Mutations in a nanobody designed against tRNA 2-thiouridine synthesizing protein A

The starting design is a nanobody (VHH) whose three CDR loops rest against a strand and a neighbouring helix of tRNA 2-thiouridine synthesizing protein A from Aquisalimonas. All structures and effects on binding described here come from computation, and none has been measured.

Target sequence: MTSHFDRELDVTGLNCPLPILRTKRELVRMDAGQVLRVMATDPHAVIDFLAFTEKTANRMVDYWDTDGIYYFLVEKAD

Starting design: QVQLVESGGGPVEAGGSLRLSCAASGRVNPGMDMAWFRQAPGKEREFLSVLRWFLNRTSIADSVKGRFTMSRDPAKITVYLQMNGLKPEDTAVYYCAARLMGRGPGHYEAEDFDDWGQGTQVTVSS

The two are predicted to dock like this:
Amino acid sequence: MTSHFDRELDVTGLNCPLPILRTKRELVRMDAGQVLRVMATDPHAVIDFLAFTEKTANRMVDYWDTDGIYYFLVEKAD
Amino acid sequence: QVQLVESGGGPVEAGGSLRLSCAASGRVNPGMDMAWFRQAPGKEREFLSVLRWFLNRTSIADSVKGRFTMSRDPAKITVYLQMNGLKPEDTAVYYCAARLMGRGPGHYEAEDFDDWGQGTQVTVSS
């Protein structure tokens, strides 16, 4: 199931840098291998989340947009 | 705007193989998808495959699965379509397409893609 997630984080309505900061905070509370689904509306979030997962060990499982909402599936690293 | 240039088309005998290339330039970004479509005369553009660049993940249409394979060269920002076991019904203009945001599974319509190459003709003789 490619859409599996363990926790969900709604950061819609928030702008850079808040979506990433909230995501980092939530990931701290998660176990390795768990997947966080993040929902954002800031268009800059796309570049920010790709860069975030590229610069850290957290893995981008998938990403997409629907109806003005950007979704990111981020797997917590060890 | 992503600029797309296809190459590698041409005539080929039935049962033969071709490799198409599509080089991307301009406003590329790592979150983009690149895809192959084809259009036979009098038909709509048919989805063949898509590569999600950041994930290096491909999906391929059932109609060509097992015969066509999509891959990339990240150093050249280029995708390939390897076509084996070609048949006369594969005769078409093959197009490369790109979109700046990957949309996940189920978004394989021509309308889901923003930028297109000019196409390369593949003609399969019997």

Residues are numbered sequentially along each chain, without an antibody numbering scheme. In CDR1, the backbone of G31 hydrogen bonds to target Y63. In CDR2, R52 and R57 form salt bridges with target D62 and hydrogen bond to the backbone of target Y63 and V61, respectively. F54 lies against target L50, M60 and Y63, and L55 against target M60, D62 and Y63. In CDR3, M101 covers target V46, Y63, W64 and D65. Every mutation below is in the binder and is made on the best design so far, initially this one.

Once G31N, F54P, R57Q and P105R are made, the predicted interaction with the target is severely undermined. The binder can no longer be placed reliably, so its new contacts are unknown. Proline removes the aromatic ring at 54 and glutamine the charge at 57, but no single mutation can be blamed.

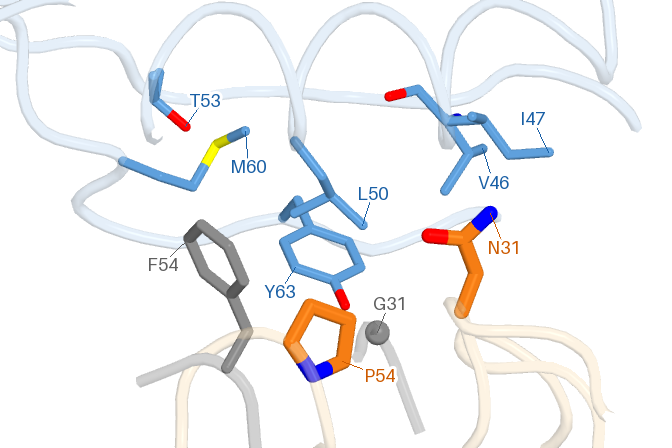
F54P and G31N near target L50, M60 and Y63, with old side chains in gray, new ones in orange and target residues in blue, as in all close-ups. Each close-up shows one of several predicted models, with close polar atoms joined by dashes; the description keeps to bonds found in a majority of the models.

Carrying G31L, D33W, R52V and R57E, the binder is predicted to bind worse than the starting design, and its position is uncertain. Both arginines that pair with target D62 are gone, and one is replaced by an acid. Charge repulsion is a plausible cause, although the bulk added to CDR1 may also matter.

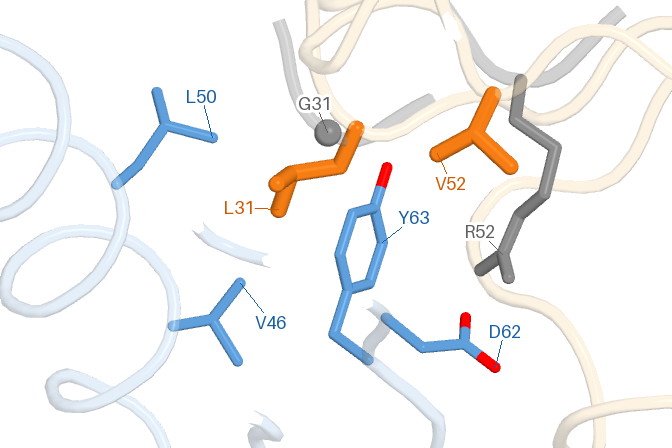
G31L and R52V near target V46, L50, D62 and Y63.

With R57K, predicted binding stays about level. Lysine only grazes target V61, keeping neither the arginine's hydrogen bond there nor its salt bridge with target D62. Those contacts therefore seem dispensable, at least while the positive charge and R52 remain. Arginine is kept.

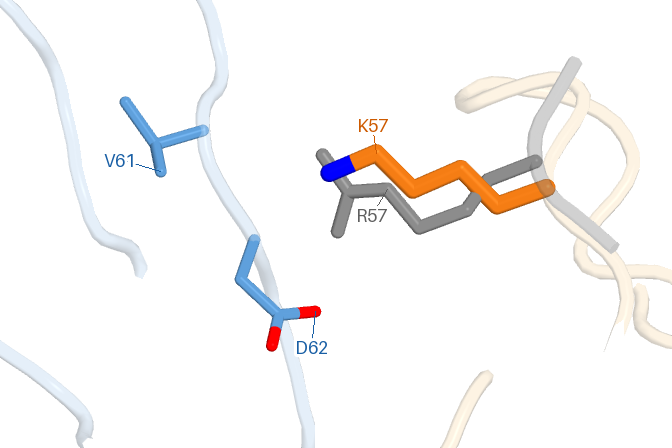
R57K beside target V61 and D62.

For F54L, the prediction is a setback. No dependable binding position emerges. Leucine is hydrophobic but smaller than phenylalanine and lacks its flat face, which suggests that the patch formed by target L50, M60 and Y63 needs more than hydrophobicity alone.

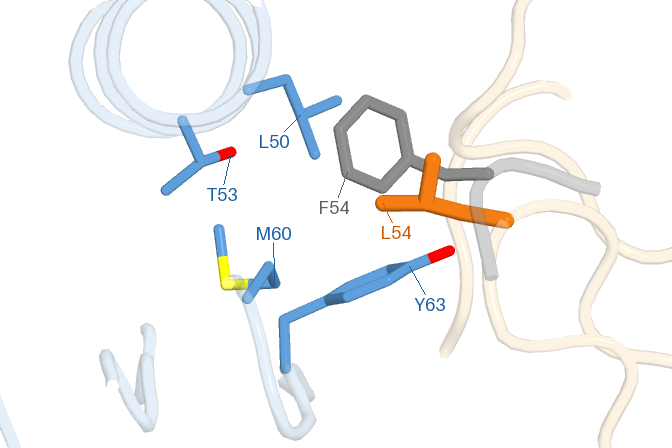
F54L near target L50, T53, M60 and Y63.

Once M101Y is made, the modelled interaction is about as strong as in the starting design. Tyrosine lies against target I47 in place of the methionine's partners, target V46, Y63, W64 and D65. The exchange brings no evident gain and is not retained.

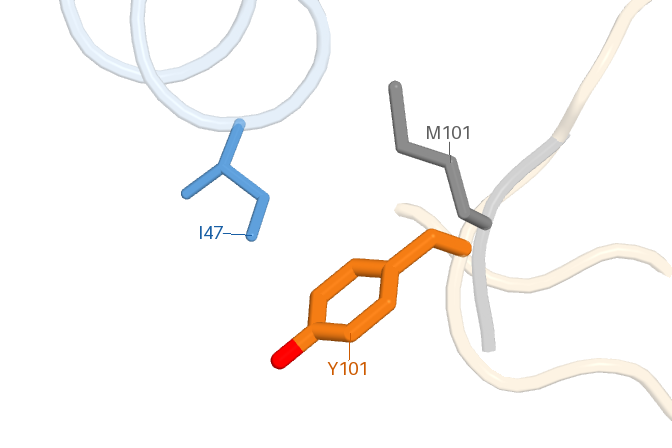
M101Y beside target I47, with the old binder laid onto the new pose.

Carrying L55I and G102D, the binder is expected to bind far worse, and the model cannot settle on its placement. Isoleucine changes the shape presented to target M60, D62 and Y63. Aspartate puts a negative charge where glycine brushes target Y63, W64 and the acidic D65. Either could be responsible.

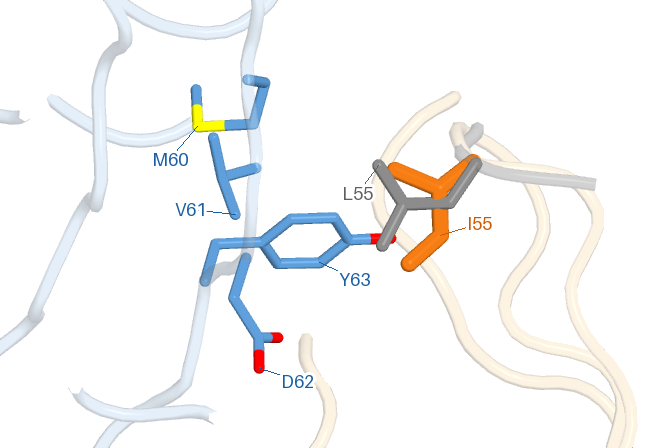
L55I near target M60, V61, D62 and Y63.

With M101I, predicted binding goes up. Isoleucine keeps the contacts with target V46 and D65 and reaches target Y70, while those with Y63 and W64 drop away in this structure. A compact, branched side chain may sit more firmly between helix and sheet than flexible methionine. This becomes the best design so far.

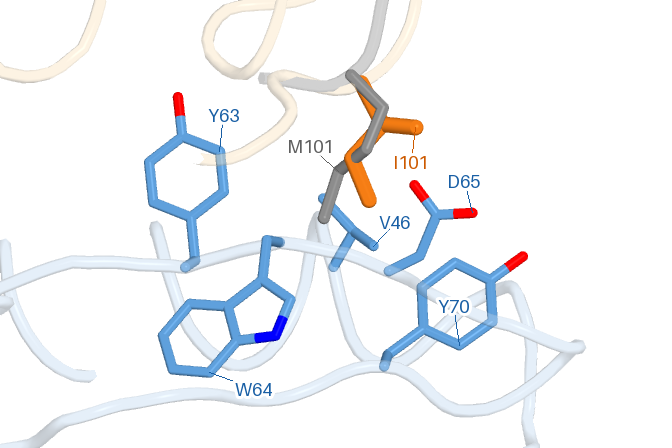
M101I among target V46, Y63, W64, D65 and Y70.

For L55M with R103Y, the computed result is a large setback. The complex is too uncertain for contacts to be read. Methionine replaces the leucine lying along the target strand, and tyrosine removes a positive charge that only skims target W64 and D65. Their effects cannot be separated.

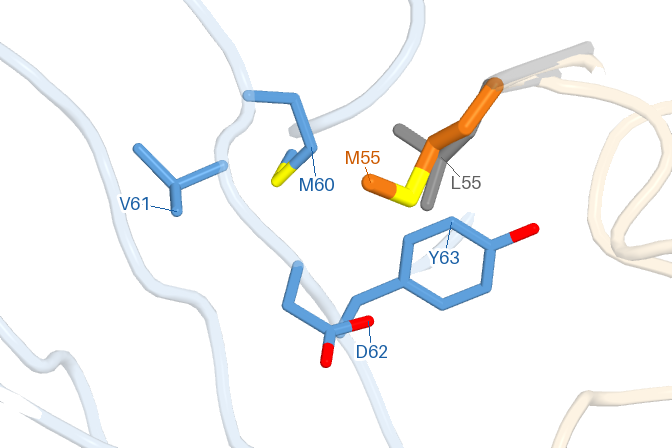
L55M near target M60, V61, D62 and Y63.

Once F54L and I101F are made, the predicted interaction is weakened. Leucine at 54 still touches target M60 and Y63 but loses L50 and E54, the helix residues that phenylalanine reaches in the best design so far. F101 adds target Y63, W64 and F72 to the isoleucine's contacts, and binder R52 now leans on target Y63. Since F54L is also unfavorable alone, the lost helix contact is a reasonable explanation, and the effect of I101F remains open.

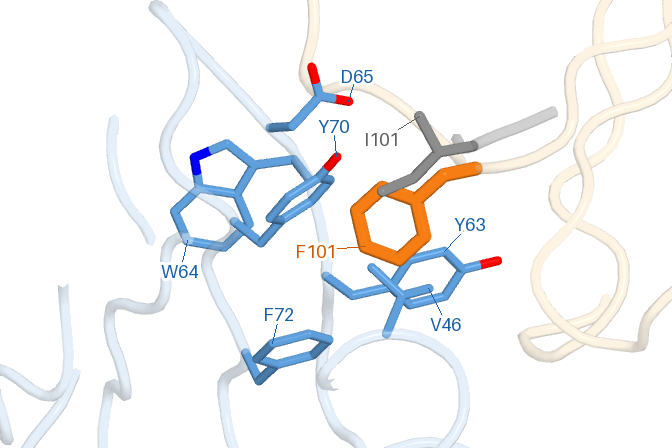
I101F among target V46, Y63, W64, D65, Y70 and F72.

Carrying F54Q and L55I, the binder is predicted to bind far worse, with no trustworthy placement. Both hydrophobic CDR2 residues over target M60 and Y63 change together. Polar glutamine is probably a poor match for this surface, but L55I may share the blame.

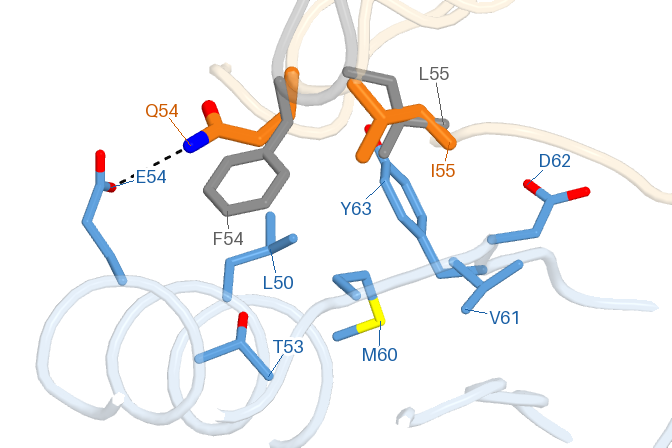
F54Q and L55I near target L50, T53, E54 and the strand from M60 to Y63.

With M34I and G102Y, modelled binding rises. Where glycine only brushes the target strand, Y102 forms a hydrogen bond between its own backbone and that of target D65. Position 34 in CDR1 has no lasting target contact before or after. The new bond may explain the gain, though an indirect effect of I34 is possible. Both mutations are carried forward.

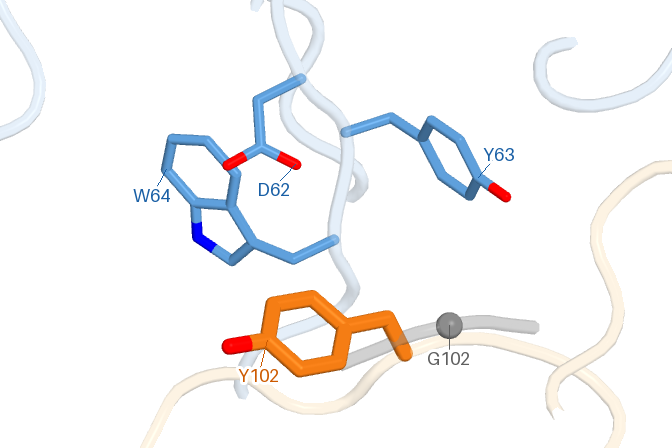
G102Y near target D62, Y63 and W64.

For G31S, the prediction is a large improvement. The backbone hydrogen bond to target Y63 is present with either residue, so the contacts do not explain the gain. Serine is less flexible than glycine and may help hold CDR1 in its bound shape. This is now the best design so far.

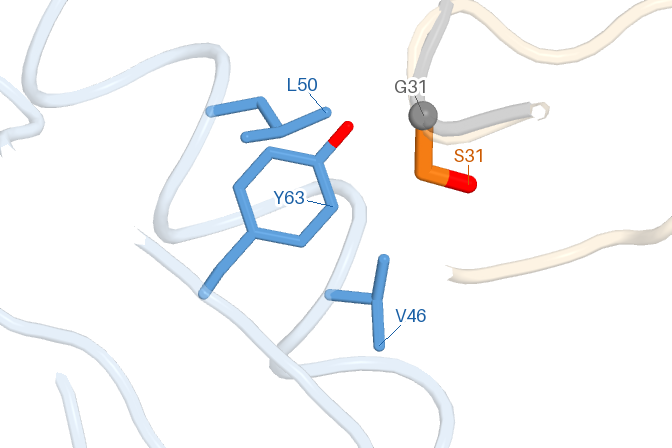
G31S near target V46, L50 and Y63.

Once R103K is made, the predicted strength of the interaction is essentially preserved. Lysine forms a salt bridge with target D65, whereas arginine only grazes target D65 and T66. The cost of shedding water from the charges may offset their attraction. The mutation is not adopted from this design.

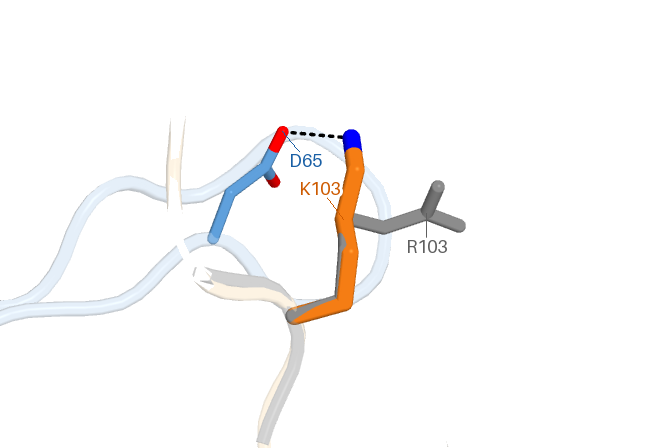
R103K beside target D65.

Carrying T58V, the binder is expected to bind much like the best design so far. Neither side chain at this CDR2 position makes a persistent target contact, and the two are similar in shape. Threonine stays.

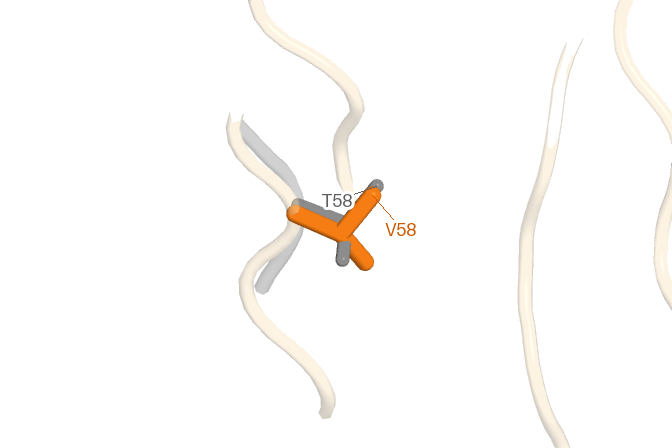
T58V, with no target residue close enough to be drawn.

With F54Y, L100K, I101M and Y102P, predicted binding falls sharply. Y54 keeps touching target L50, M60 and Y63 and adds hydrogen bonds to target T53 and E54 and to the backbone of L50 and E54. Position 100 stays off the target, and methionine at 101 loses target Y70. P102 keeps the backbone bond with target D65 and rests against Y63 and W64. Binder R52 trades its hydrogen bond to target Y63 for side-chain contact. Added hydrogen bonds evidently do not guarantee a better prediction.

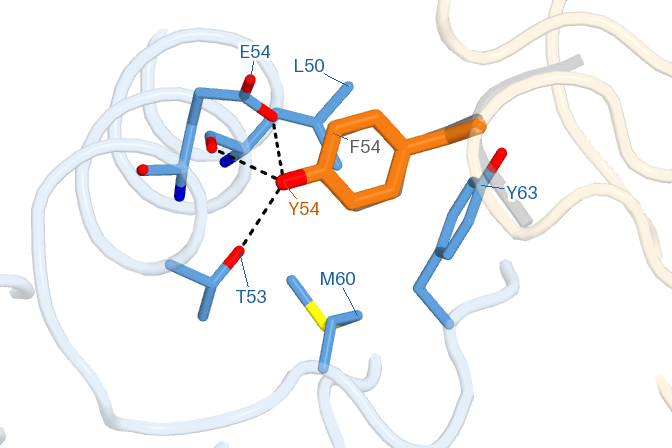
F54Y near target L50, T53, E54, M60 and Y63.

For V28T, F54Y, L100A and Y102P, the computed result is a large setback. Y54 hydrogen bonds to target T53 and the backbone of L50, while P102 and R52 behave as in the previous design. Positions 28 and 100 have no stable target contact. I101 is intact, so its loss is not needed for such a drop. The two designs share F54Y, Y102P and the removal of L100, and any of these could contribute.

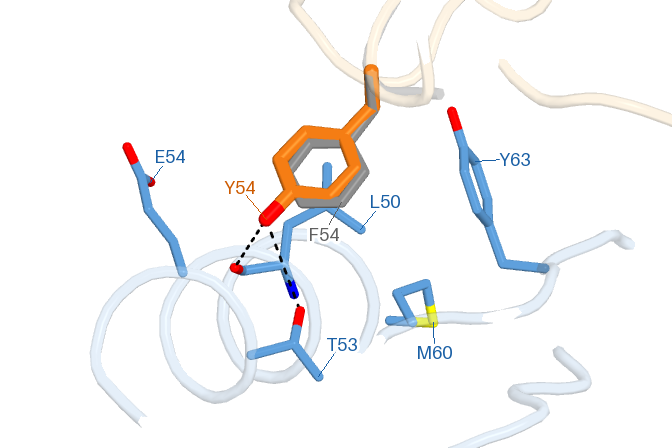
F54Y beside target L50, T53, E54, M60 and Y63.

Once N29T, R99V, Y102P and R103K are made, the predicted interaction is strengthened. P102 lies against target Y63 and W64 and keeps the backbone bond with D65. The backbone of K103 hydrogen bonds to target T66, and binder P105 comes to rest on target W64. R52 again swaps its hydrogen bond to target Y63 for side-chain contact. T29 gives up a faint touch with target I47, and position 99 stays off the target. All four mutations are carried forward, with none individually credited. Because proline at 102 is tolerated here, suspicion for the preceding two designs shifts toward F54Y or the loss of L100.

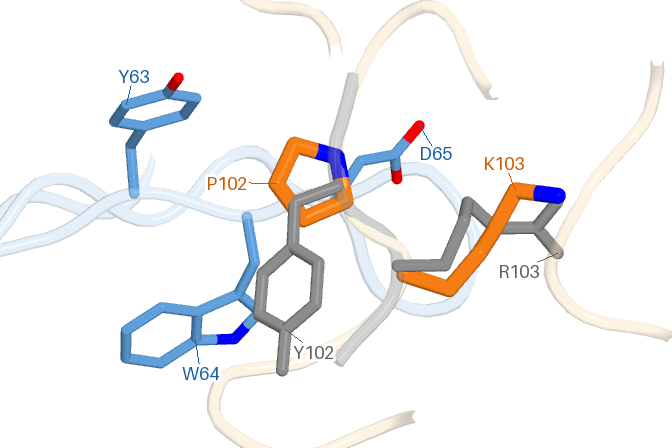
Y102P and R103K near target Y63, W64 and D65.

Carrying S31M, L55M, I101N and Y108V, the binder is predicted to bind far worse and has no reliable position on the target. S31, which by now also lies against target Y63, gives way to a much longer residue. L55 is altered, and polar asparagine replaces the isoleucine beside target V46 and Y70. Y108 has no lasting target contact to lose. The cause cannot be assigned to one mutation.

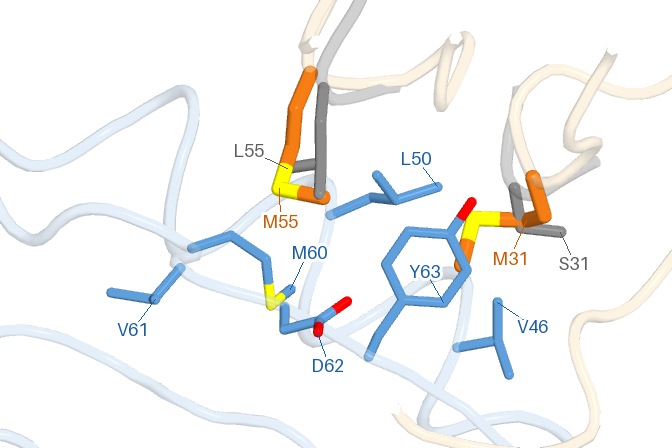
L55M and S31M near target V46, L50 and the strand from M60 to Y63.

The best design overall is the one made with N29T, R99V, Y102P and R103K, which also inherits M101I, M34I and G31S. It is predicted to bind far better than the starting design, and its interface is modelled with confidence.

Final design: QVQLVESGGGPVEAGGSLRLSCAASGRVTPSMDIAWFRQAPGKEREFLSVLRWFLNRTSIADSVKGRFTMSRDPAKITVYLQMNGLKPEDTAVYYCAAVLIPKGPGHYEAEDFDDWGQGTQVTVSS

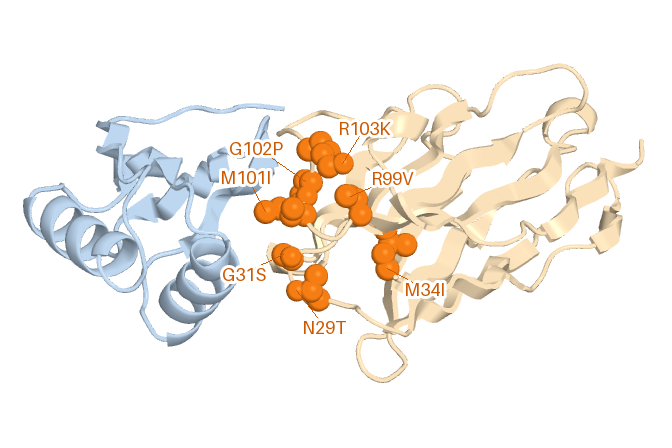
The final complex, with the target in pale blue, the binder in pale orange and side chains that differ from the start as orange spheres.

The predictions favor a binder that covers the target strand from M60 to T66, centred on Y63, and reaches V46 and L50 on the adjacent helix. They favor phenylalanine at binder position 54, spanning helix and strand, and isoleucine at 101 against target V46 and Y70. Leucine at 55 is best kept, as every design altering it fares far worse, although always alongside other mutations. Position 31 prefers serine to glycine, with its backbone bonded to target Y63. Positive charge at 52 and 57 complements target D62, with lysine tolerated at 57. In CDR3, the favored design bonds the backbones of P102 and K103 to target D65 and T66 and lays P102 and P105 against target W64.

The clearest change to avoid is shrinking F54 to leucine. On evidence from combined mutations only, the predictions also disfavor polar residues at 54, asparagine at 101, larger residues than serine at 31, replacing L100, and acids near target D62 or D65.